# Shaping a minibinder for a clostridial SGNH hydrolase

A bulky tryptophan, set in a helix amid a patch made mostly of loops, is the most distinctive residue of this site. It belongs to an SGNH hydrolase-type esterase domain-containing protein from Clostridia, possibly represented here by just one domain. The binder is a three-helix miniprotein of 71 residues. All structures and outcomes here are computed, and none is measured by experiment.

Target sequence: MKKVTLLGDSIRQIGYGKSVEEALKKEGIEVFQPEENCRFARYTFRMLFDYKDQIAGSDVIHWNNGLWDVSDLFGDGQFTPTAEYVETMCRIADVLLKITPKVIFATTTPVKDGYPYQSSEDIARLNAAVVPKLRAKGIVINDLYATVYPIKEQILREDDMIHLNDEGIKICSEQVLEAIRKMI

Starting binder: QPTALELMERLRRLSSSGDAAANAEEQRRLRRELRRQFAEALRREASGEASDSEASREALSLAKRLFKNLF

The predicted pose of the binder on its target:
């Protein structure tokens, strides 16, 4: 039986994670994803230890981090400086690649215009900093940012301006499933 | 003093204008003021202080709506 692990923040947790898991299970694929939010990159790095038994034996791992790291909650700069984010993401990548060569990173998705704690431009810069480093390690990129950005005002929730609405969940779930199926 | 809702509306208009470079400093200023109002509203609720205006209650409501895991 093939096994897939999904890691990620709320974009996975309350977004595409449930429908992706349901679809893969109907295909006879075992799925692990934590019930908790993986939050920021350093938190995810610790979770790789805490959930090591549940992640073990994965054939494909799909993962995202970035929204928490890029947030400027207090006006004093990003929660995680970009250099530290990239360093941590590379360490996560190294741990995941020891489990399976089939690792997919989903780029950090944009926010609606007017979101107060970061801009889509800040997120694009964060993605630009990390994606080349992950590609160099053999990680496959699932560019959800590129998919969401041109339609972000339509498919991000009106109330919180950052999470996928039902249409966004459908679009992103289909893209995540496609990326995983290519590697299974 | 503009309310959080008024600041968000101004920020949305500037963000959607298509000339991000020309208004980037104003966007940063508006984000900074929004963050200040939200932080104050969240701090007051966390300390048990009563809301002292409609604007403060609006700021708290907006802050909570915009964060998945507020407080």
């Amino acid at each position: 039986m093939k096994k897939v692990t999904l890691l990620g923040d709320s974009i996975r947790q309350i977004g595409y994670g449930k429908s992706v898991e349901e679809a893969l299970k109907k295909e006879g694929i075992e799925v692990f994803q934590p019930e908790e939010n993986c939050r920021f990159a350093r938190y995810t790095f610790r979770m790789l230890f805490d959930y090591k038994d549940q992640i073990a034996g994965s054939d494909v791992i799909h993962w995202n981090n970035g929204l928490w790291d890029v947030s400027d909650l207090f006006g004093d700069g990003q929660f995680t400086p970009t250099a530290e984010y990239v360093e941590t993401m590379c360490r996560i990548a190294d741990v995941l690649l020891k489990i399976t060569p089939k690792v997919i990173f989903a780029t950090t998705t944009p926010v609606k215009d007017g979101y107060p704690y970061q801009s889509s431009e800040d997120i694009a810069r964060l993605n630009a900093a990390v994606v080349p480093k992950l590609r160099a390690k053999g990680i496959v990129i699932n560019d959800l940012y590129a998919t969401v950005y041109p339609i972000k005002e339509q498919i991000l929730r009106e109330d919180d301006m950052i999470h996928l609405n039902d249409e966004g969940i459908k679009i992103c779930s289909e893209q995540v499933l496609e990326a995983i199926r290519k590697m299974i | 003093q503009p309310t959080a809702l008024e600041l968000m509306e101004r920020l949305r208009r500037l963000s959607s204008s298509g000339d991000a470079a020309a208004n980037a400093e104003e966007q940063r200023r508006l984000r900074r003021e929004l963050r200040r109002q939200f932080a104050e509203a969240l701090r007051r609720e966390a300390s048990g202080e009563a809301s002292d205006s409609e604007a403060s209650r609006e700021a708290l409501s907006l802050a909570k709506r915009l964060f998945k895991n507020l407080f």

## R31H

What is the best estimate of how R31H affects binding? It weakens it, by this estimate. The binder's Arg31, in helix 2, hydrogen-bonds to the backbone of the target's Tyr115 and rests against Pro116. With histidine, the complex cannot be modelled reliably, perhaps because the shorter, mostly neutral side chain is a poor substitute beside this loop. The starting design stays.

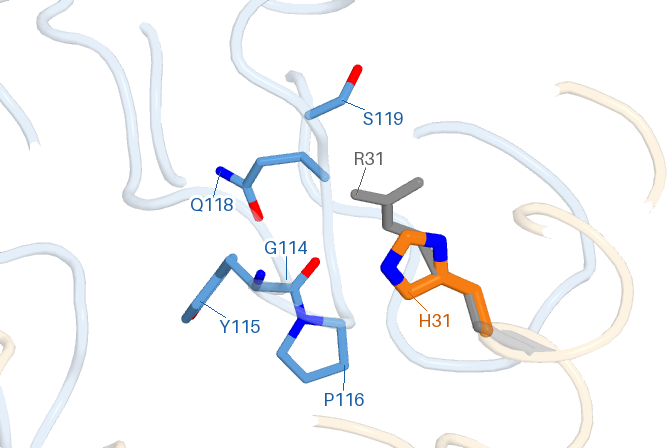
R31H overlaid on the earlier pose near the target's Tyr115 and Pro116, with the old side chain gray, the new one orange and target residues blue. Throughout, dashed lines are the polar contacts of just the one model drawn; some don't hold up in repeat predictions, and the text doesn't count them.

## Q37R, L70E and F71P

Does this variant show enhanced predicted affinity over the best design so far? Yes, greatly enhanced, and all three replacements carry forward.

The binder's tail residues Leu70 and Phe71 have no lasting hold on the target. Now the backbone of Glu70 hydrogen-bonds to the target's Ser10 and His163, and that of Pro71 to Ser10, Asn37 and Trp68. Both lean on Trp68, and Pro71 also meets Leu67 and Ile162. Binder position 37, in helix 2, stays out of contact. The newly seated tail, perhaps stiffened by proline, is the likely cause, though no replacement is tested alone.

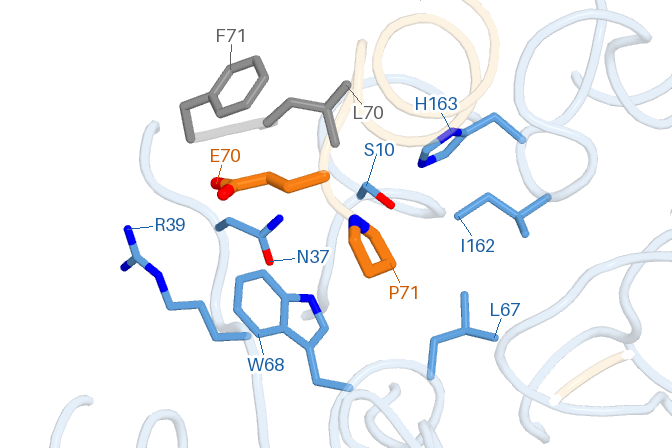
L70E and F71P near the target's Ser10, Asn37, Trp68 and His163, with the old binder overlaid on the new pose.

## R12E, R31G, F67D and K68W

Is this combination expected to enhance binding? No, it sharply reduces predicted binding and yields no trustworthy placement. It removes the binder's Arg12 from beside the target's Asp113, Arg31 from Tyr115, and Phe67 from Tyr117. Losing the binder's Lys68 could ease repulsion from the target's Arg157, but two new carboxylates probably suit this aspartate-rich surface poorly.

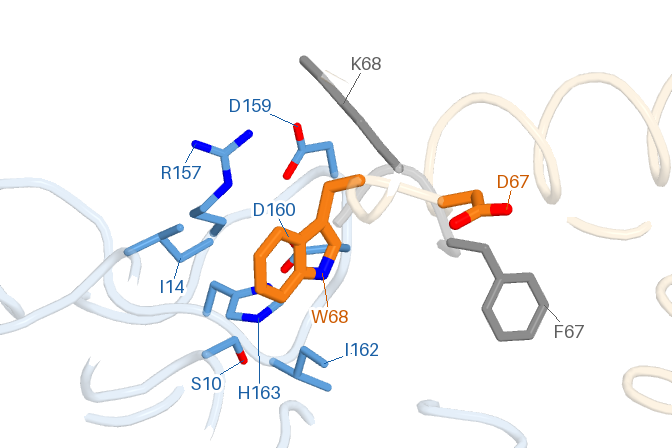
F67D and K68W overlaid on the earlier pose near the target's Arg157, Asp159 and Asp160.

## L34M, E70Q and P71A

Does this variant at least match the best design so far? No, it is predicted to fall far short. The binder's Met34 touches the target's Pro116 just as leucine does. In the tail, Gln70 gives up Ser10, His163 and Trp68 for a hydrogen bond to the target's Tyr115. Ala71 keeps its backbone bonds but no longer nestles against Trp68 or Ile162. A loosened tail is a plausible explanation.

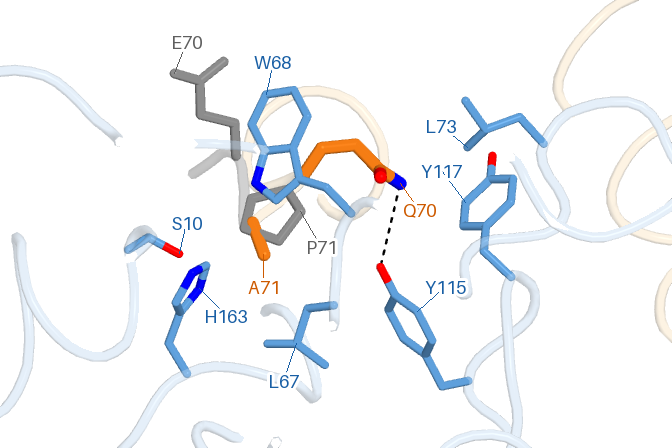
E70Q and P71A near the target's Ser10, Trp68, Tyr115 and His163.

## R12E, R31A, R35I and R65N

Would these replacements strengthen, weaken or preserve binding? They weaken it greatly, by this estimate, leaving no dependable model of the complex. Four binder arginines go at once. Among them, Arg35 in helix 2 forms a salt bridge with the target's Asp72 and hydrogen-bonds to the backbones of Asp72 and Pro116, none of which an isoleucine side chain can do. The blame cannot be divided among the four.

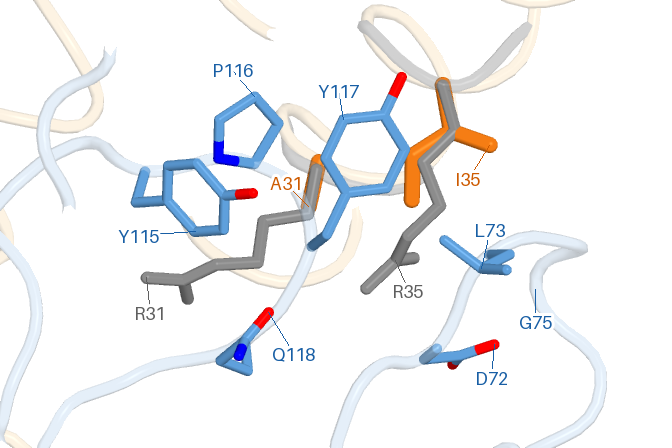
R31A and R35I overlaid on the earlier pose near the target's Asp72, Tyr115 and Pro116.

## P2E, S15A, G18P and R43F

Is predicted affinity higher with this set than in the best design so far? Yes, it is enhanced, and all four carry forward. The binder's Phe43, in helix 2, settles against the target's Phe74, where arginine has no steady contact. Ala15 keeps serine's contact with the target's Asp113, binder loop positions 2 and 18 stay unengaged, and Pro71 lets go of the target's Ile162. The aromatic pairing may help, as may alanine's preference for helices, but neither is isolated.

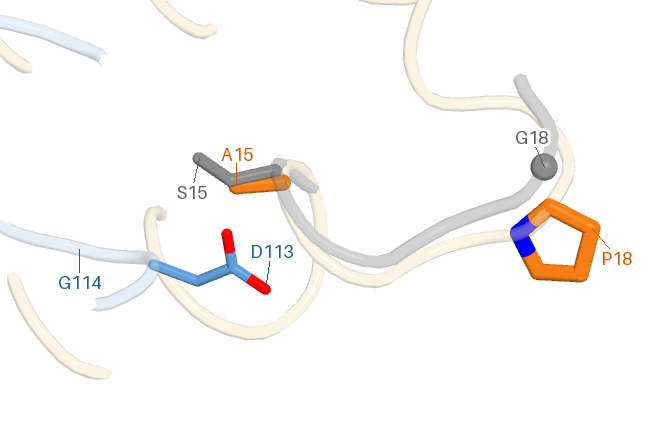
S15A and G18P, with the target's Asp113 and Gly114.

## N69H

Does N69H enhance modelled binding? No, it reduces it. The binder's His69, in the tail, touches the target's Ile14 as asparagine does. Elsewhere, the binder's Arg65 loses its hydrogen bond to the backbone of the target's Asp159, while Ser16 gains contact with Asp113 and Pro71 with Ile162. The lost bond may matter, but this mixed picture gives no clear explanation.

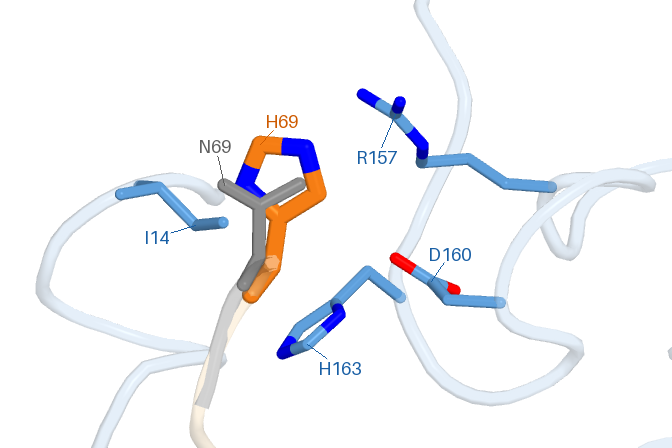
N69H near the target's Ile14, Arg157, Asp160 and His163.

## R31Q

If the bar is the best design so far, does R31Q clear it? No, the prediction puts it far below. The binder's Gln31 keeps the hydrogen bond to the target's Tyr115 backbone and the contact with Pro116, losing only Ser119. Since this replacement comes alone, that hydrogen bond is evidently not enough. As with histidine, the likely shortfall is arginine's reach or positive charge.

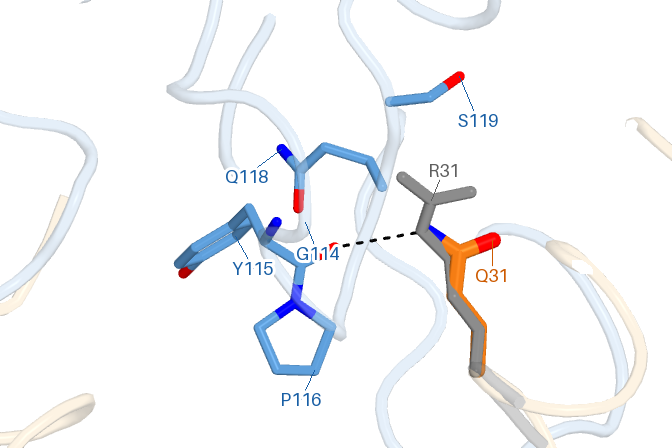
R31Q beside the target's Tyr115, Pro116 and Ser119.

## R12K, A20S, N69K and P71F

What should these four be expected to do to binding? They weaken it considerably, by this estimate. The binder's Lys12 only grazes the target's Asp113, Lys69 leaves Ile14, and Ser20 makes no steady contact. Phe71 reaches the target's Ser71 and Ile162 but loses its bonding to Ser10, while the binder's Glu70 slips off Trp68. The larger ring may unsettle the tail, though other replacements could contribute.

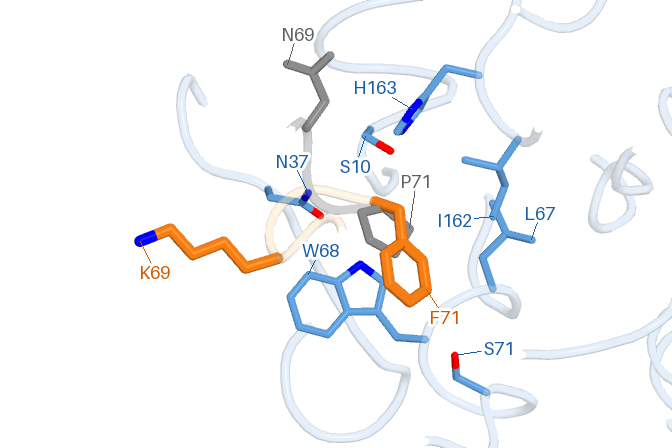
N69K and P71F near the target's Ser10, Leu67, Trp68 and Ile162.

## M8F, R12T and P71W

Does this trio raise computed affinity above the best design so far? No, it is much diminished. In binder helix 1, Phe8 meets the target's Met161 more firmly, while Thr12 merely brushes Asp113. Trp71 finds the target's Leu73 and Tyr115 but loses Leu67 and the hydrogen bond to Trp68. The binder's Arg31 also leaves Ser119, and Phe43 leaves Phe74, suggesting that the added bulk shifts the whole fit.

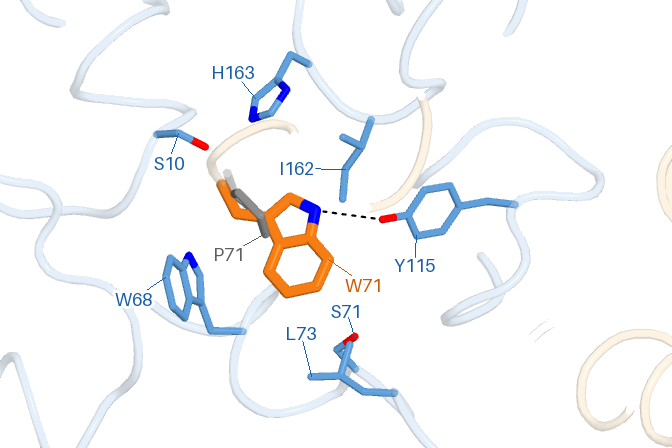
P71W near the target's Ser10, Trp68, Leu73 and Tyr115.

## F67T

Is F67T predicted to enhance binding? Yes, it enhances it, and the replacement carries forward. The binder's Thr67, in helix 3 just before the tail, keeps contact with the target's Tyr117 but gives up Leu73. The binder's Asn69 leaves the target's Ile14, and Pro71 loses a backbone-to-backbone bond with Ser10. These losses do not explain the gain, although a smaller side chain may fit with less strain.

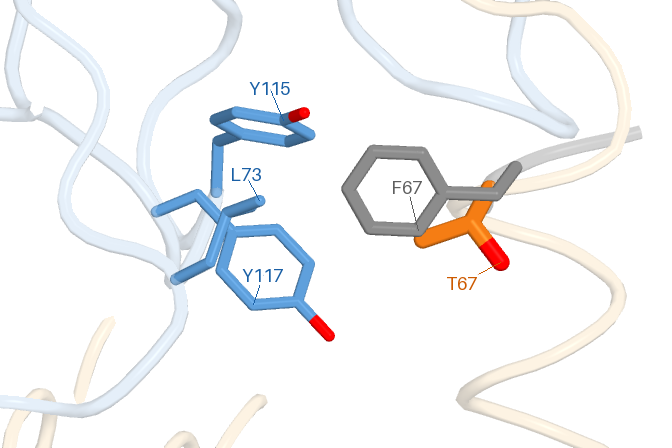
F67T beside the target's Leu73, Tyr115 and Tyr117.

## R12D, R31F and E70D

Is this variant at least as good as the best design so far? No, it is predicted to fall far short, and its placement is uncertain. The binder's Asp12 brings negative charge toward the target's Asp113, and the Phe31 ring cannot hydrogen-bond to Tyr115. Asp70 keeps glutamate's charge but shortens a side chain beside the target's Trp68. Any of these could be responsible.

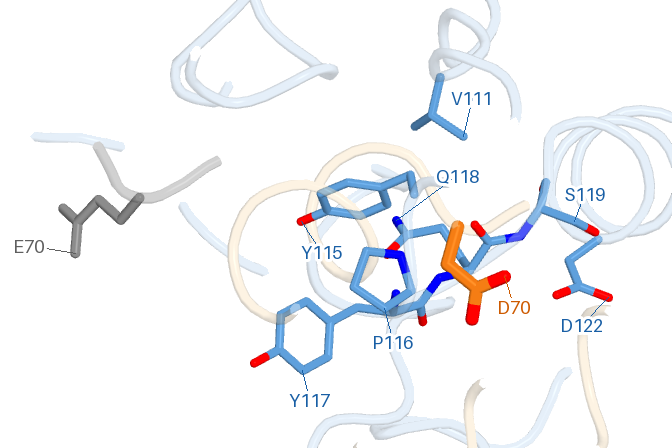
E70D overlaid on the earlier pose, with the target's Tyr115, Pro116 and Tyr117.

## M8Y, L34A, R35Q and N69M

Does the best estimate show binding strengthened, weakened or preserved? Greatly weakened, with no credible docked arrangement. The binder's Ala34 offers less surface than leucine to the target's Pro116, and neutral Gln35 cannot form the salt bridge to Asp72. Tyr8 also enlarges the residue facing the target's Met161, while Met69 replaces a lightly engaged asparagine. The helix 2 losses are plausible, unproven causes.

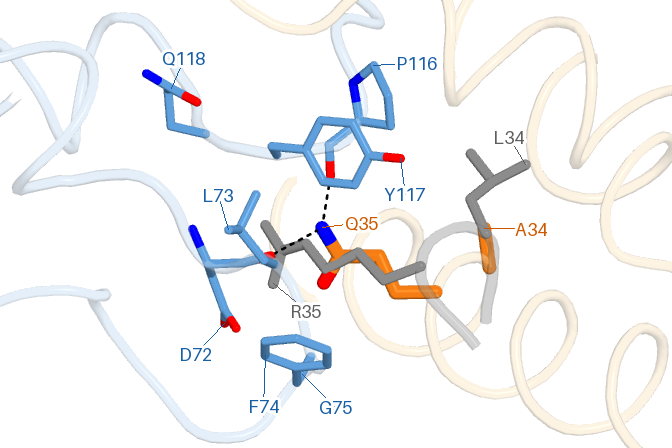
L34A and R35Q near the target's Asp72, Pro116 and Tyr117.

## A15E, R35E and F38I

Do these replacements improve on the predicted affinity of the best design so far? No, it drops steeply, and no convincing complex emerges. The binder's Glu15 and Glu35 put acids where the target presents Asp113 and Asp72, and Ile38 removes a ring that lies against Pro116. Charge repulsion is a reasonable inference.

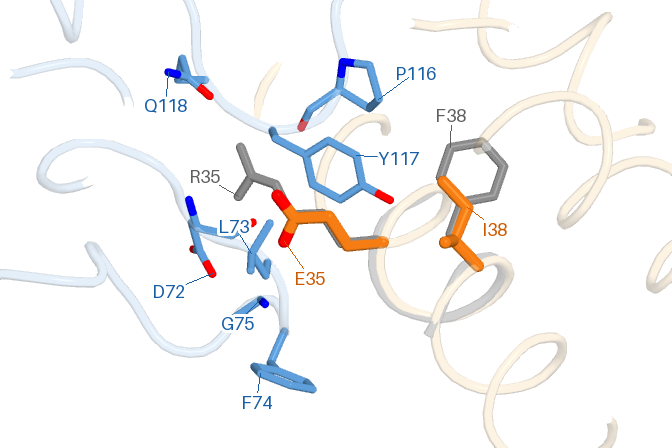
R35E and F38I overlaid on the earlier pose near the target's Asp72, Pro116 and Tyr117.

## L11I, R32K, F43L and N69D

Does this combination enhance computed binding? No, it reduces it greatly. The binder's Ile11 holds the target's Gly114 more loosely than leucine, Leu43 loses Phe74, and Lys32 skims Gly75 as arginine does. Asp69 gains a salt bridge with the target's Arg157 but also sits close to Asp159 and Asp160. Repulsion and lost packing may together outweigh that bridge.

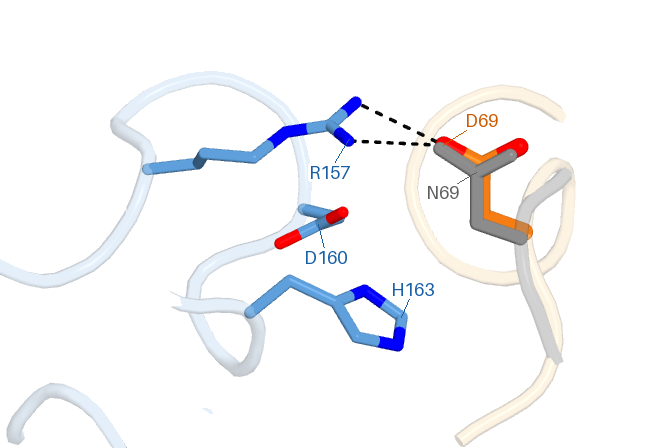
N69D near the target's Arg157, Asp160 and His163.

## A15V, R35K, K68E and P71F

Can this variant equal the best design so far? No, it falls far short in the prediction. The binder's Lys35 keeps the salt bridge to the target's Asp72 but loses the bond to Pro116's backbone, and Arg65 leaves Asp159. Val15 still touches the target's Asp113, and Glu68 has no steady partner. Phe71 keeps proline's contacts this time and adds more, so lost tail bonds cannot be a general explanation for phenylalanine variants. Lysine's more limited hydrogen bonding may contribute here.

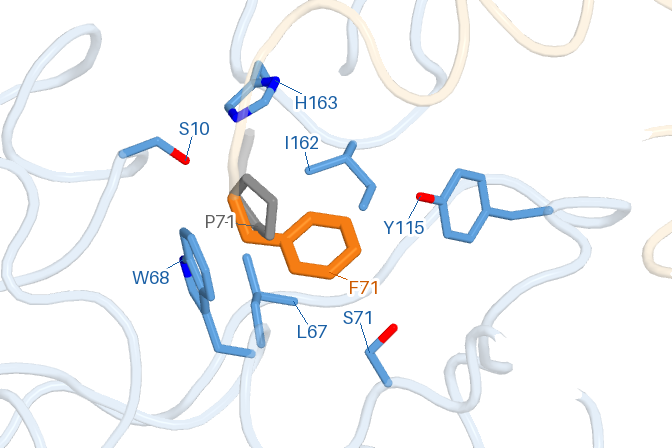
P71F near the target's Ser10, Leu67, Trp68 and Ile162.

## E70M

What is the estimated effect of E70M on binding? It weakens it greatly, by this estimate. The binder's Met70 loses the backbone bonds to the target's Ser10 and His163 and the contact with Trp68, only brushing Leu73 and Tyr115. Glutamate's side chain therefore seems to help position the tail, even though the backbone makes those bonds.

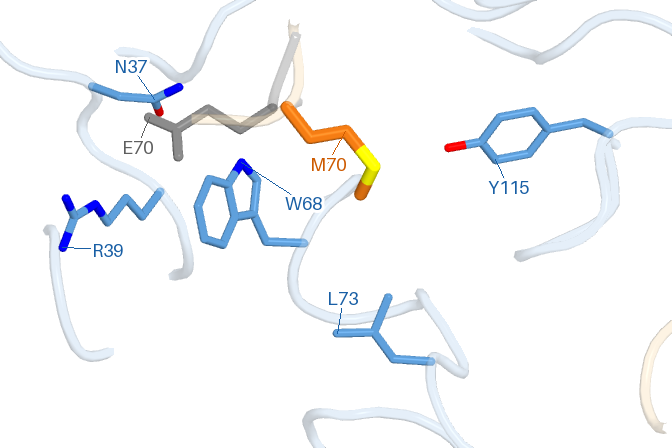
E70M near the target's Asn37, Arg39, Trp68, Leu73 and Tyr115.

## What this target wants from a binder

The best design overall carries P2E, S15A, G18P, Q37R, R43F, F67T, L70E and F71P. It is predicted to bind far better than the start, and its interface is modelled with confidence.

Final binder: QETALELMERLRRLASSPDAAANAEEQRRLRRELRRRFAEALFREASGEASDSEASREALSLAKRLTKNEP

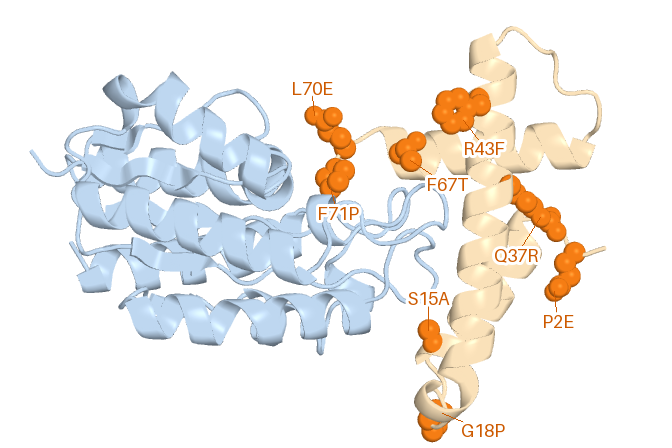
The whole final complex, with the target pale blue, the binder pale orange and side chains that differ from the start as orange spheres.

The predictions favor a binder tail of Glu70 and Pro71, resting on the target's Trp68 and offering its backbone to Ser10, Asn37 and His163. They also favor arginines at binder positions 31 and 35, serving the target's Tyr115 to Ser119 stretch and Asp72. Single replacements support Arg31 and Glu70, whereas the case for Arg35 and Pro71 rests on combinations.

Around these anchors, the favored design keeps hydrophobic Leu34, Phe38 and Leu66 against the target's Pro116, Met8 against Met161, and Phe43 against Phe74. The binder's Arg12 and Arg65 face the target's Asp113 and Asp159. Beside the target's Tyr117, threonine is preferred to phenylalanine at binder position 67.

The predictions argue against replacing the anchoring arginines and against histidine at binder position 69. On evidence from combinations alone, they also discourage acids facing the target's aspartates and large rings at binder position 71, even when those rings add contacts.